Interviewer: The target is the energy transducer TonB from Porphyromonas, possibly just one domain of it: MKKALFLGLGLCLLALPGLSPDAQGQQPSSHLQQEDQKIYEVVDTEPGFPGGMSAMMKYLAENIRYPEAAVKAGKQGRVMVSFVVEADGSISHAKVARGISADLNKEALRVVRAMPKWEPGRHQGKVVRTRYVLPVVYRLK

The starting antibody Fv is: VH: EVQLQESGPSLVKPSQTLSLTCSVTGVDITNPTLNWIRKFPGNKFEYMGYIFISKVTFYNPSLKSRISFTRDTSKNQFYLKLNSVTTEDTATYYCAIERLFIWGAGTTVTVSS VL: DVVMTQSPVSLPVSLGDQASISCRSSQSLTNGFGSNYLHWFLQKPGQSPKLLIYKVSNRLSGVPDRFSGSGSGTDFTFKISRVEAEDLGVYFCFQDLQEPKTFGGGTKLEIK

Modelled complex:
């Protein structure tokens, strides 16, 4: 059974156009090497945190560290983190796409970079490098 | 095409360990999350848990002290062990991959003396 | 654990009728961004479960458009606009927002 092409985790394919770092370096030596370096924005099967959304919610609840200064300042909201899920499931190119404050942004990058490997995305039967955007939520009680 | 097949005993005595194998063809099990689910008589499903790369695992707390998952990527198989079974473990056991989109055919296990 | 309550338990229909199945969760299935992690499976007699609809309303490829899903938060509905014989079986809702993942008790769709 083949999954329909979709924006399954809602934010995998948010339009962070197009800063492809692999477009700037040395000329690739073959078309196949260029295809292997491609970062996909739209895929047949989206990458996923191992165990799905329920597992990711548990990871975030257990691993987010709300900065003390942000708590005292009453800062809250969503830090949007863009990253690449590599073909081996590792996380790379993590950056803040839309932030709240320096301390919340730094914490959001830390918790994303600490994630286990993900299930990689698939396109036309192949495991591919896929861009993902994750909102990391900071809520005061 | 991806296919999953459960195998193991159809009858297990109480207090014994249930061991099941899921054999996978058509995809390498290295990348997907590998799941076990069971269905009790009366159409009640229980999600038992999953295993992923580097022994990232989840076990349903209802089973945590009795259950373990392992895998052998060279055989493209993954395994369920459930210790100290009782008649309440009588169910049809399914393996599944790719976030529960691809299921095996299921194997029925009866726990009876 | 998130309790998933389906109604009815049994749904007798005539071919060509509309069918409607309710699923209610004990906790919200929204991840805080508007996405609801509620899915629908069908298990036909003698077969393994098959996913039909994920995240409330997204049909998988090959699933006929007579199947639809709606709802949010804690209340979800699955509908078949015109029941055909191949639609008979037991329908299950399933949540993947909170560990452990949980299924509803099932709704058996059967001919009157």
């Amino acid at each position: 059974m083949k999954k329909a092409l979709f924006l399954g985790l809602g934010l995998c394919l948010l339009a962070l156009p197009g800063l492809s770092p692999d477009a700037q370096g040395q000329q690739p030596s073959s078309h196949l090497q260029q295809e292997d370096q491609k970062i996909y924005e739209v895929v047949d099967t989206e990458p996923g945190f191992p165990g799905g959304m329920s597992a990711m919610m548990k990871y975030l609840a257990e691993n987010i560290r709300y900065p003390e200064a942000a708590v005292k300042a009453g800062k809250q909201g969503r830090v949007m983190v863009s990253f690449v899920v590599e073909a081996d499931g590792s996380i790379s190119h993590a950056k803040v796409a839309r932030g709240i404050s320096a301390d919340l942004n730094k914490e959001a990058l830390r918790v994303v970079r600490a994630m286990p490997k993900w299930e990689p995305g698939r396109h036309q039967g192949k495991v591919v490098r896929t861009r993902y955007v994750l909102p990391v939520v900071y809520r005061l009680k | 095409e991806v296919q999953l097949q459960e195998s193991g005993p159809s009858l297990v005595k109480p207090s014994q360990t249930l061991s099941l194998t899921c054999s996978v063809t058509g995809v390498d099990i290295t990348n997907p999350t590998l799941n076990w689910i069971r269905k009790f008589p009366g159409n009640k499903f229980e999600y038992m848990g999953y295993i992923f790369i580097s022994k990232v695992t989840f076990y349903n707390p209802s089973l945590k002290s009795r259950i373990s998952f392992t895998r052998d990527t060279s055989k493209n198989q993954f395994y369920l062990k459930l210790n100290s079974v009782t008649t309440e473990d009588t169910a049809t056991y399914y393996c599944a991959i790719e976030r529960l989109f691809i299921w095996g055919a299921g194997t029925t296990v009866t726990v009876s003396s | 654990d998130v309790v998933m309550t389906q109604s009815p338990v049994s749904l007798p229909v005539s071919l060509g009728d509309q069918a409607s199945i309710s699923c209610r969760s004990s906790q919200s299935l929204t991840n805080g961004f508007g996405s609801n992690y509620l899915h629908w499976f069908l298990q036909k007699p003698g077969q393994s479960p098959k996913l039909l609809i994920y995240k409330v309303s997204n049909r998988l490829s090959g699933v006929p458009d007579r199947f639809s899903g709606s709802g949010s938060g804690t209340d979800f509905t699955f509908k078949i606009s015109r029941v055909e014989a191949e639609d008979l079986g037991v329908y299950f809702c399933f949540q993947d927002l909170q560990e452990p993942k949980t299924f509803g008790g099932g709704t058996k769709l059967e001919i009157k």

Designer: Every structure and binding effect here is computed, not measured.

Interviewer: Number each chain sequentially, with H: for heavy, L: for light and no prefix for the target. Would H:F52Y with H:E98Q hurt how this binder sticks?

Designer: Yes, it's predicted to hurt badly. In the parent, our best design so far, H:F52 rests against P50, K117, W118 and E119, while H:E98 grazes R122. Adding a hydroxyl to one and neutralizing the other leaves no reliable pose, and this round can't separate their effects.

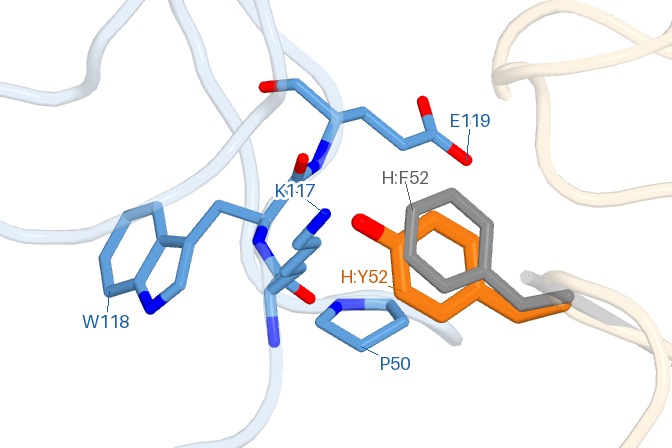
H:F52Y beside P50, K117, W118 and E119, with the old side chain gray, the new one orange and target residues blue. Throughout, dashed lines are the polar contacts of just the one model drawn; some don't hold up in repeat predictions, and the text doesn't count them.

Interviewer: Would H:E98Q alone count as affinity maturation?

Designer: No, predicted affinity erodes sharply. Again no convincing complex forms, so H:F52Y needn't be to blame for the previous result. Glutamine keeps glutamate's size, which suggests the negative charge near R122 matters despite the faint contact.

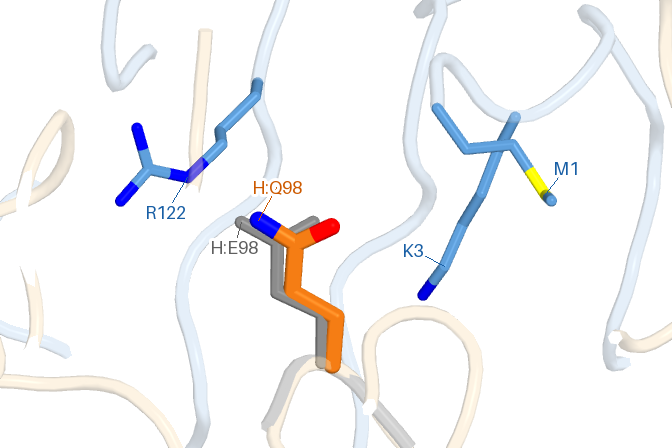
H:E98Q with M1, K3 and R122.

Interviewer: What is the impact of L:G32F on binding strength?

Designer: Predicted strength increases. This CDR-L1 glycine offers only a backbone hydrogen bond to R78. Phenylalanine keeps that bond and, as the pose shifts, settles against M53, M57, L134 and P135. Covering that hydrophobic patch probably explains the gain. This becomes the parent.

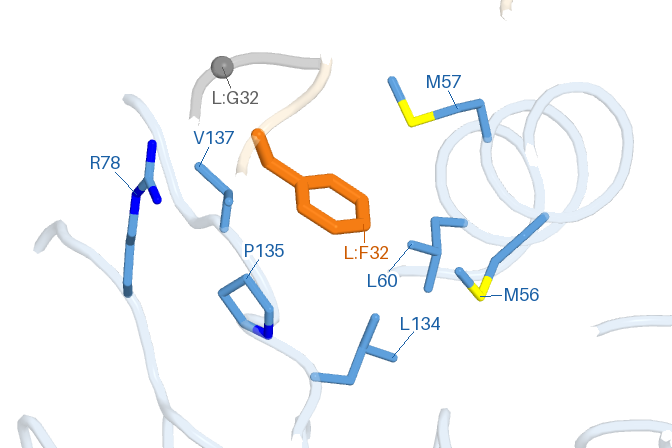
L:G32F with M57, R78, L134 and P135.

Interviewer: Does H:R99T gain or lose affinity against that parent?

Designer: It's predicted to lose affinity. The CDR-H3 arginine forms a salt bridge with E119 and a hydrogen bond to the E46 backbone. Threonine, apparently too short for either, lies against G51 and G52 in a shifted pose. L:E99 also loses its contact with K58 and its bond to S54.

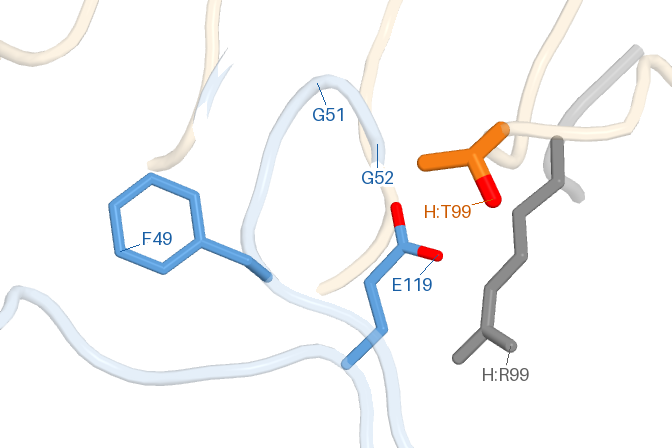
H:R99T with F49, G51, G52 and E119.

Interviewer: Would L:S35N be a step backward?

Designer: No, in the model it's more like standing still. Neither residue holds steadily to the target. The pose moves and H:F58 meets K58, without a clear benefit, so the parent stays.

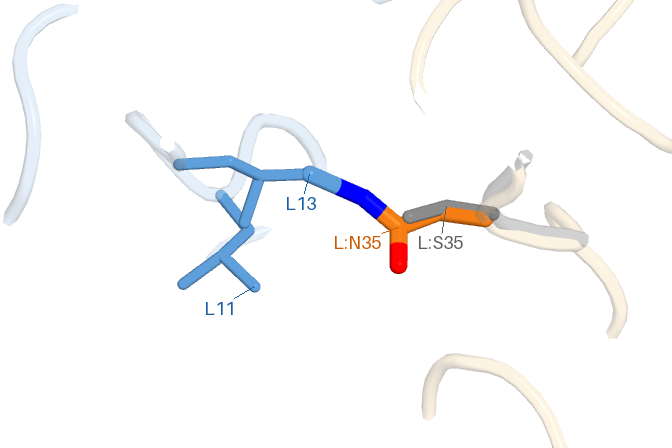
L:S35N with L11 and L13.

Interviewer: Would L:F33N hurt binding?

Designer: Yes, it's expected to. L:F33 leans on P135, whereas asparagine makes no lasting contact, and the bond from L:E99 to S54 goes too. A small polar amide is probably a poor substitute for an aromatic ring against proline.

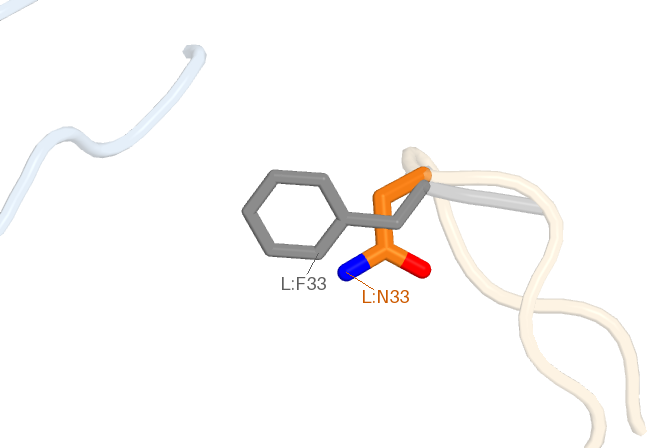
L:F33N, with no target residue close enough to draw.

Interviewer: Would H:P32S together with H:R99T mature affinity?

Designer: No, computed affinity drops steeply. H:P32 only brushes E119, and H:R99 again gives up its links to E46 and E119, but now no trustworthy pose emerges. This is worse than H:R99T alone, so serine seems to add harm in this pairing, perhaps by loosening CDR-H1.

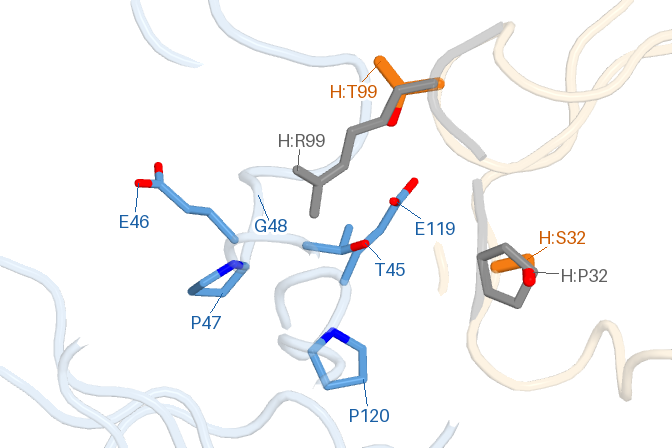
H:P32S and H:R99T with E46, E119 and P120.

Interviewer: How does H:R99P affect binding strength?

Designer: Predicted strength falls greatly, and the binder can't be placed with confidence. Proline cannot donate the hydrogen bonds arginine makes to E46 and E119. It also restricts the backbone, which may be why it fares worse than threonine.

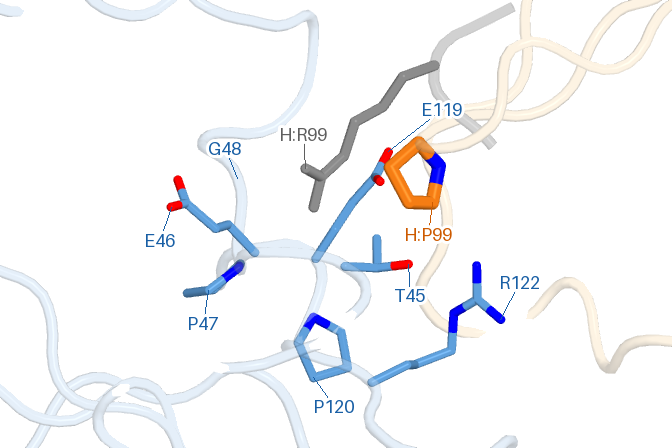
H:R99P with E46, E119 and R122.

Interviewer: Does L:Y37L gain or lose affinity?

Designer: It loses a great deal in the prediction. The CDR-L1 tyrosine sits against M53, and leucine yields no dependable pose. Being hydrophobic seems insufficient here: the ring's reach, flat face or hydroxyl may be needed.

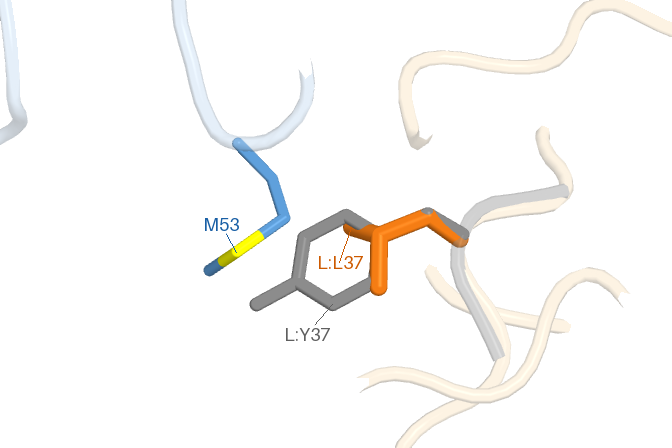
L:Y37L with M53.

Interviewer: Would L:L97F with L:E99R be a step backward?

Designer: Yes, modelled binding worsens severely. In CDR-L3, L:L97 touches M57, while L:E99 bonds to S54 and lies along S54, A55 and K58. The variant has no credible pose. Phenylalanine might crowd M57, or arginine might repel K58, but neither mutation is isolated.

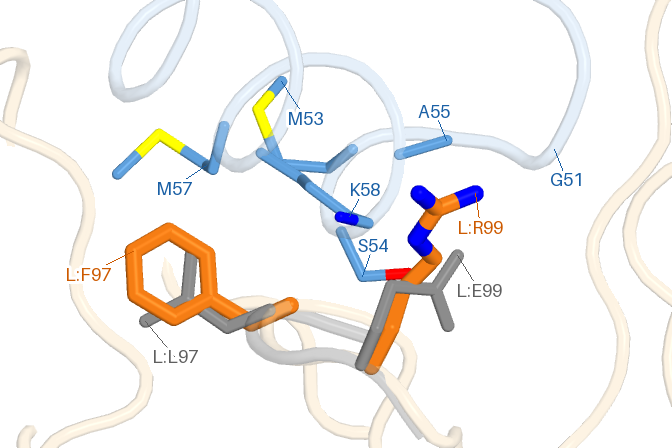
L:L97F and L:E99R with S54, A55, M57 and K58.

Interviewer: Would H:P32K hurt binding?

Designer: No, it should help, actually. Proline's glancing contact with E119 gives way to a lysine near R122, and H:V56 gains contact with P50. Neighboring positive charges would normally be unfavorable, so the lysine's own contacts don't explain the gain. It carries forward into the new parent.

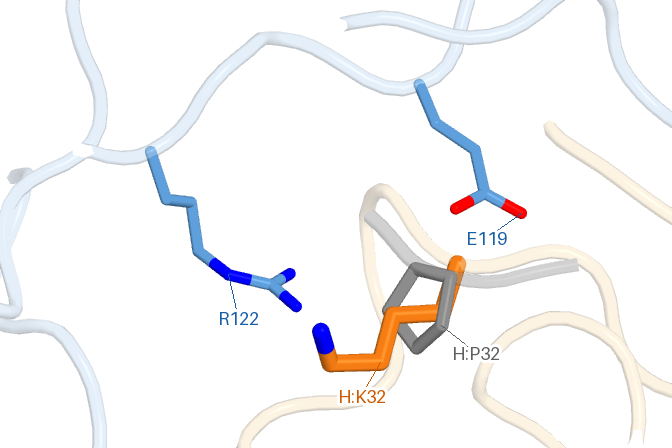
H:P32K with E119 and R122.

Interviewer: On this parent, would H:E98Q mature affinity?

Designer: No, it's predicted to erode it, though less drastically than before. Here H:E98 forms a salt bridge with R122, while glutamine finds no stable partner. Both backgrounds point to the value of the negative charge.

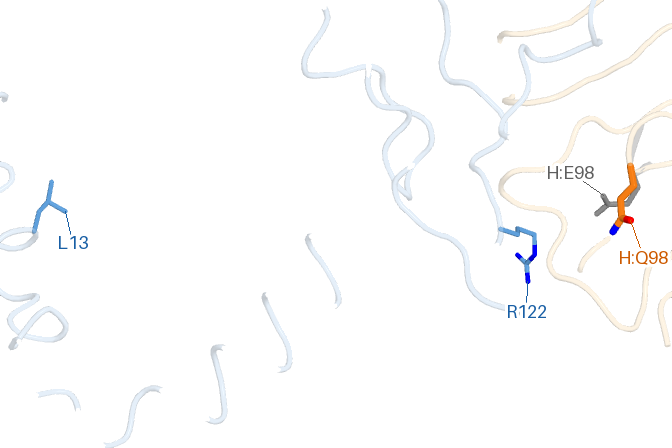
H:E98Q with L13 and R122.

Interviewer: What do L:N31S and L:S35N together do to binding strength?

Designer: Predicted strength is essentially unaffected. L:N31 only skims M53, and neither new residue engages the target steadily. As the pose shifts, L:F33 picks up M53 and L:L97 loses M57, which may roughly cancel. The parent stays.

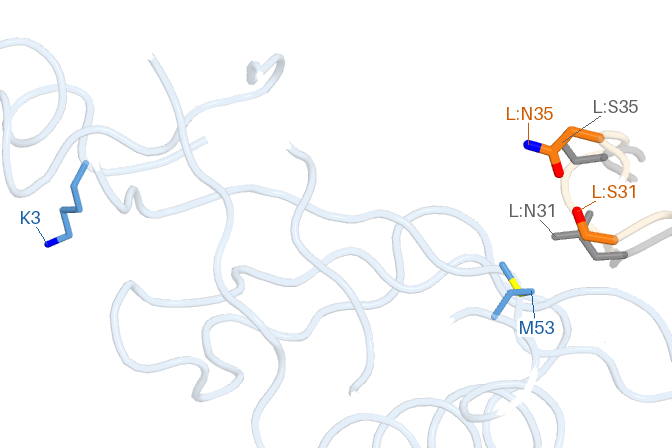
L:N31S and L:S35N with K3 and M53.

Interviewer: Does H:R99H with L:E99L gain or lose affinity?

Designer: It's predicted to gain. Histidine gives up the E46 bond and the salt bridge, but hydrogen-bonds to E119 and rests against L9. Leucine drops glutamate's bond to S54 while still covering S54, A55 and K58. The pose shifts, and L:D96 gains a bond to the M53 backbone.

Unlike threonine, histidine stays linked to E119, and leucine plausibly suits the nonpolar parts of that helix. Neither can be credited alone, and both enter the parent.

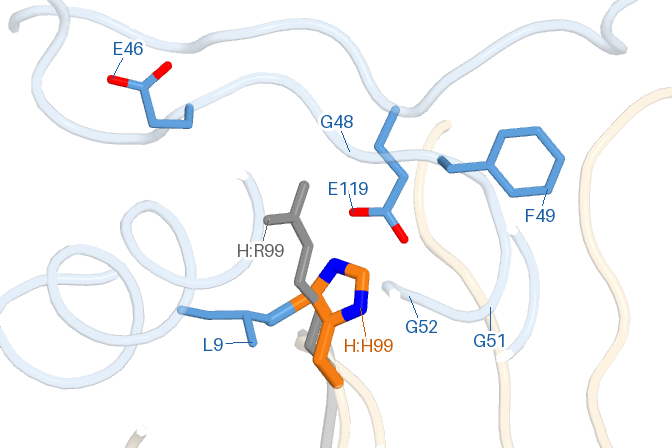
H:R99H with L9, E46 and E119.

Interviewer: Would H:T57L with H:F101E be a step backward?

Designer: No, the prediction hardly moves. Neither residue at H:57 keeps a target contact, and glutamate abandons H:F101's packing against G8 and L9. The bonds from H:Y50 to the P50 backbone and from H:H99 to E119 also disappear. The contacts don't explain why this costs so little. The pair isn't kept.

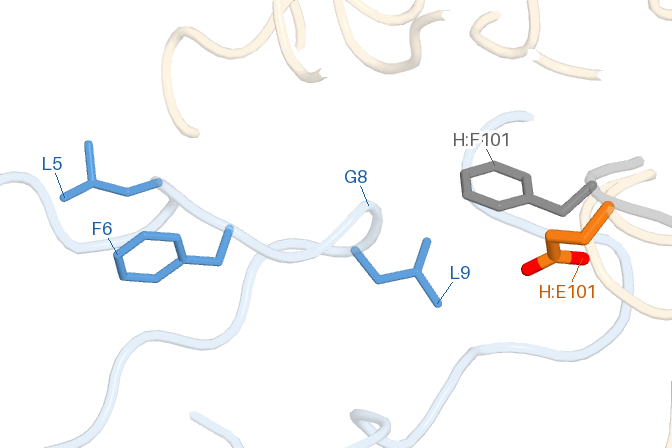
H:F101E with L5, F6, G8 and L9.

Interviewer: Would L:K55R hurt binding?

Designer: No, likely no real effect. The CDR-L2 lysine just grazes L11 and C12, arginine makes no steady contact, and H:F101 slips off L9. Together with the previous round, that suggests the target's N-terminal helix contributes little. The parent is unchanged.

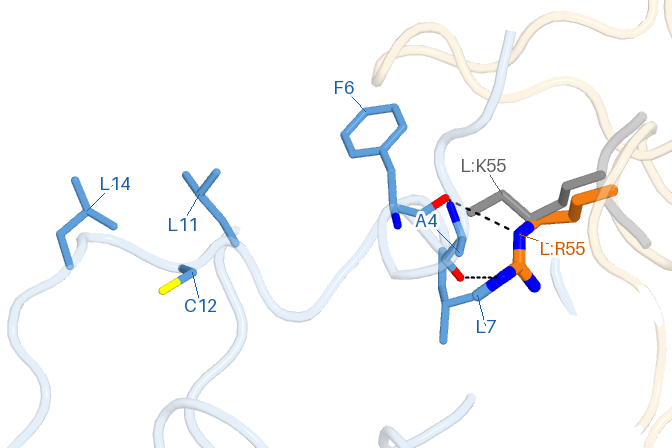
L:K55R with L7, L11 and C12.

Interviewer: Would L:D96S be an affinity-maturing mutation?

Designer: No, predicted affinity collapses, with no reliable pose left. L:D96 hydrogen-bonds to the backbones of M53 and S54 and to the S54 side chain. Aspartate is well suited to capping the start of a helix, where backbone NH groups are exposed. Serine, shorter and neutral, probably can't sustain that network.

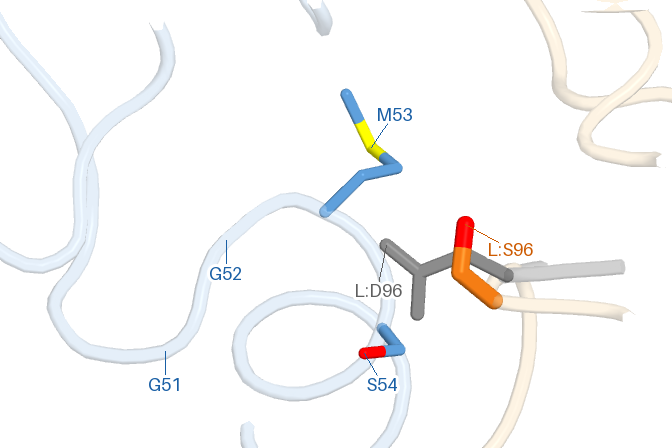
L:D96S with G51, G52, M53 and S54.

Interviewer: Which design comes out best overall?

Designer: The one carrying H:P32K, H:R99H, L:G32F and L:E99L. It is predicted to bind far better than the start, with a confidently modelled interface. Its sequence is: VH: EVQLQESGPSLVKPSQTLSLTCSVTGVDITNKTLNWIRKFPGNKFEYMGYIFISKVTFYNPSLKSRISFTRDTSKNQFYLKLNSVTTEDTATYYCAIEHLFIWGAGTTVTVSS VL: DVVMTQSPVSLPVSLGDQASISCRSSQSLTNFFGSNYLHWFLQKPGQSPKLLIYKVSNRLSGVPDRFSGSGSGTDFTFKISRVEAEDLGVYFCFQDLQLPKTFGGGTKLEIK

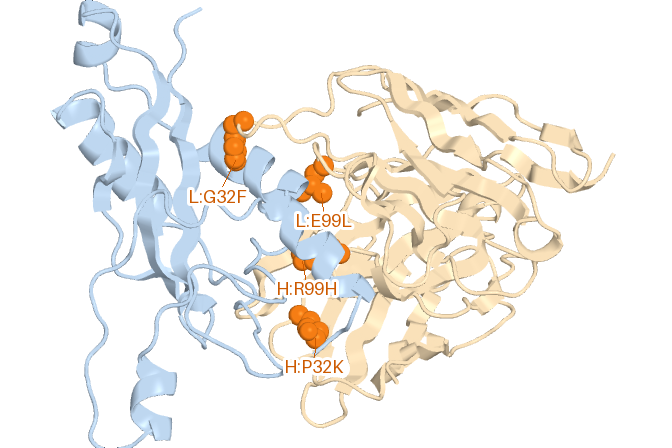
The final complex, with the target pale blue, the binder pale orange and the mutated side chains as orange spheres.

Interviewer: So what does this target want from a binder?

Designer: The predictions favor aromatic cover on its hydrophobic patch: L:F32 against M53, M57, L60, L134 and P135, with L:F33 on P135 and L:Y37 on M53. They also favor specific polar partners: aspartate at L:96 for M53 and S54, glutamate at H:98 for R122, and at H:99 a hydrogen-bond donor that can reach E119. Histidine does well there alongside leucine at L:99. Lysine at H:32 is favored for unclear reasons.

H:Y50 and H:F52 around P50, H:T33 at E119 and L:K101 at G51 and S54 also hold the modelled interface, though none is tested alone.

The predictions argue against neutralizing H:E98 or L:D96, replacing the rings at L:33 and L:37 with smaller side chains, putting threonine or proline at H:99, and combining L:L97F with L:E99R. The mutations tried at L:31, L:35, L:55, H:57 and H:101 make little predicted difference.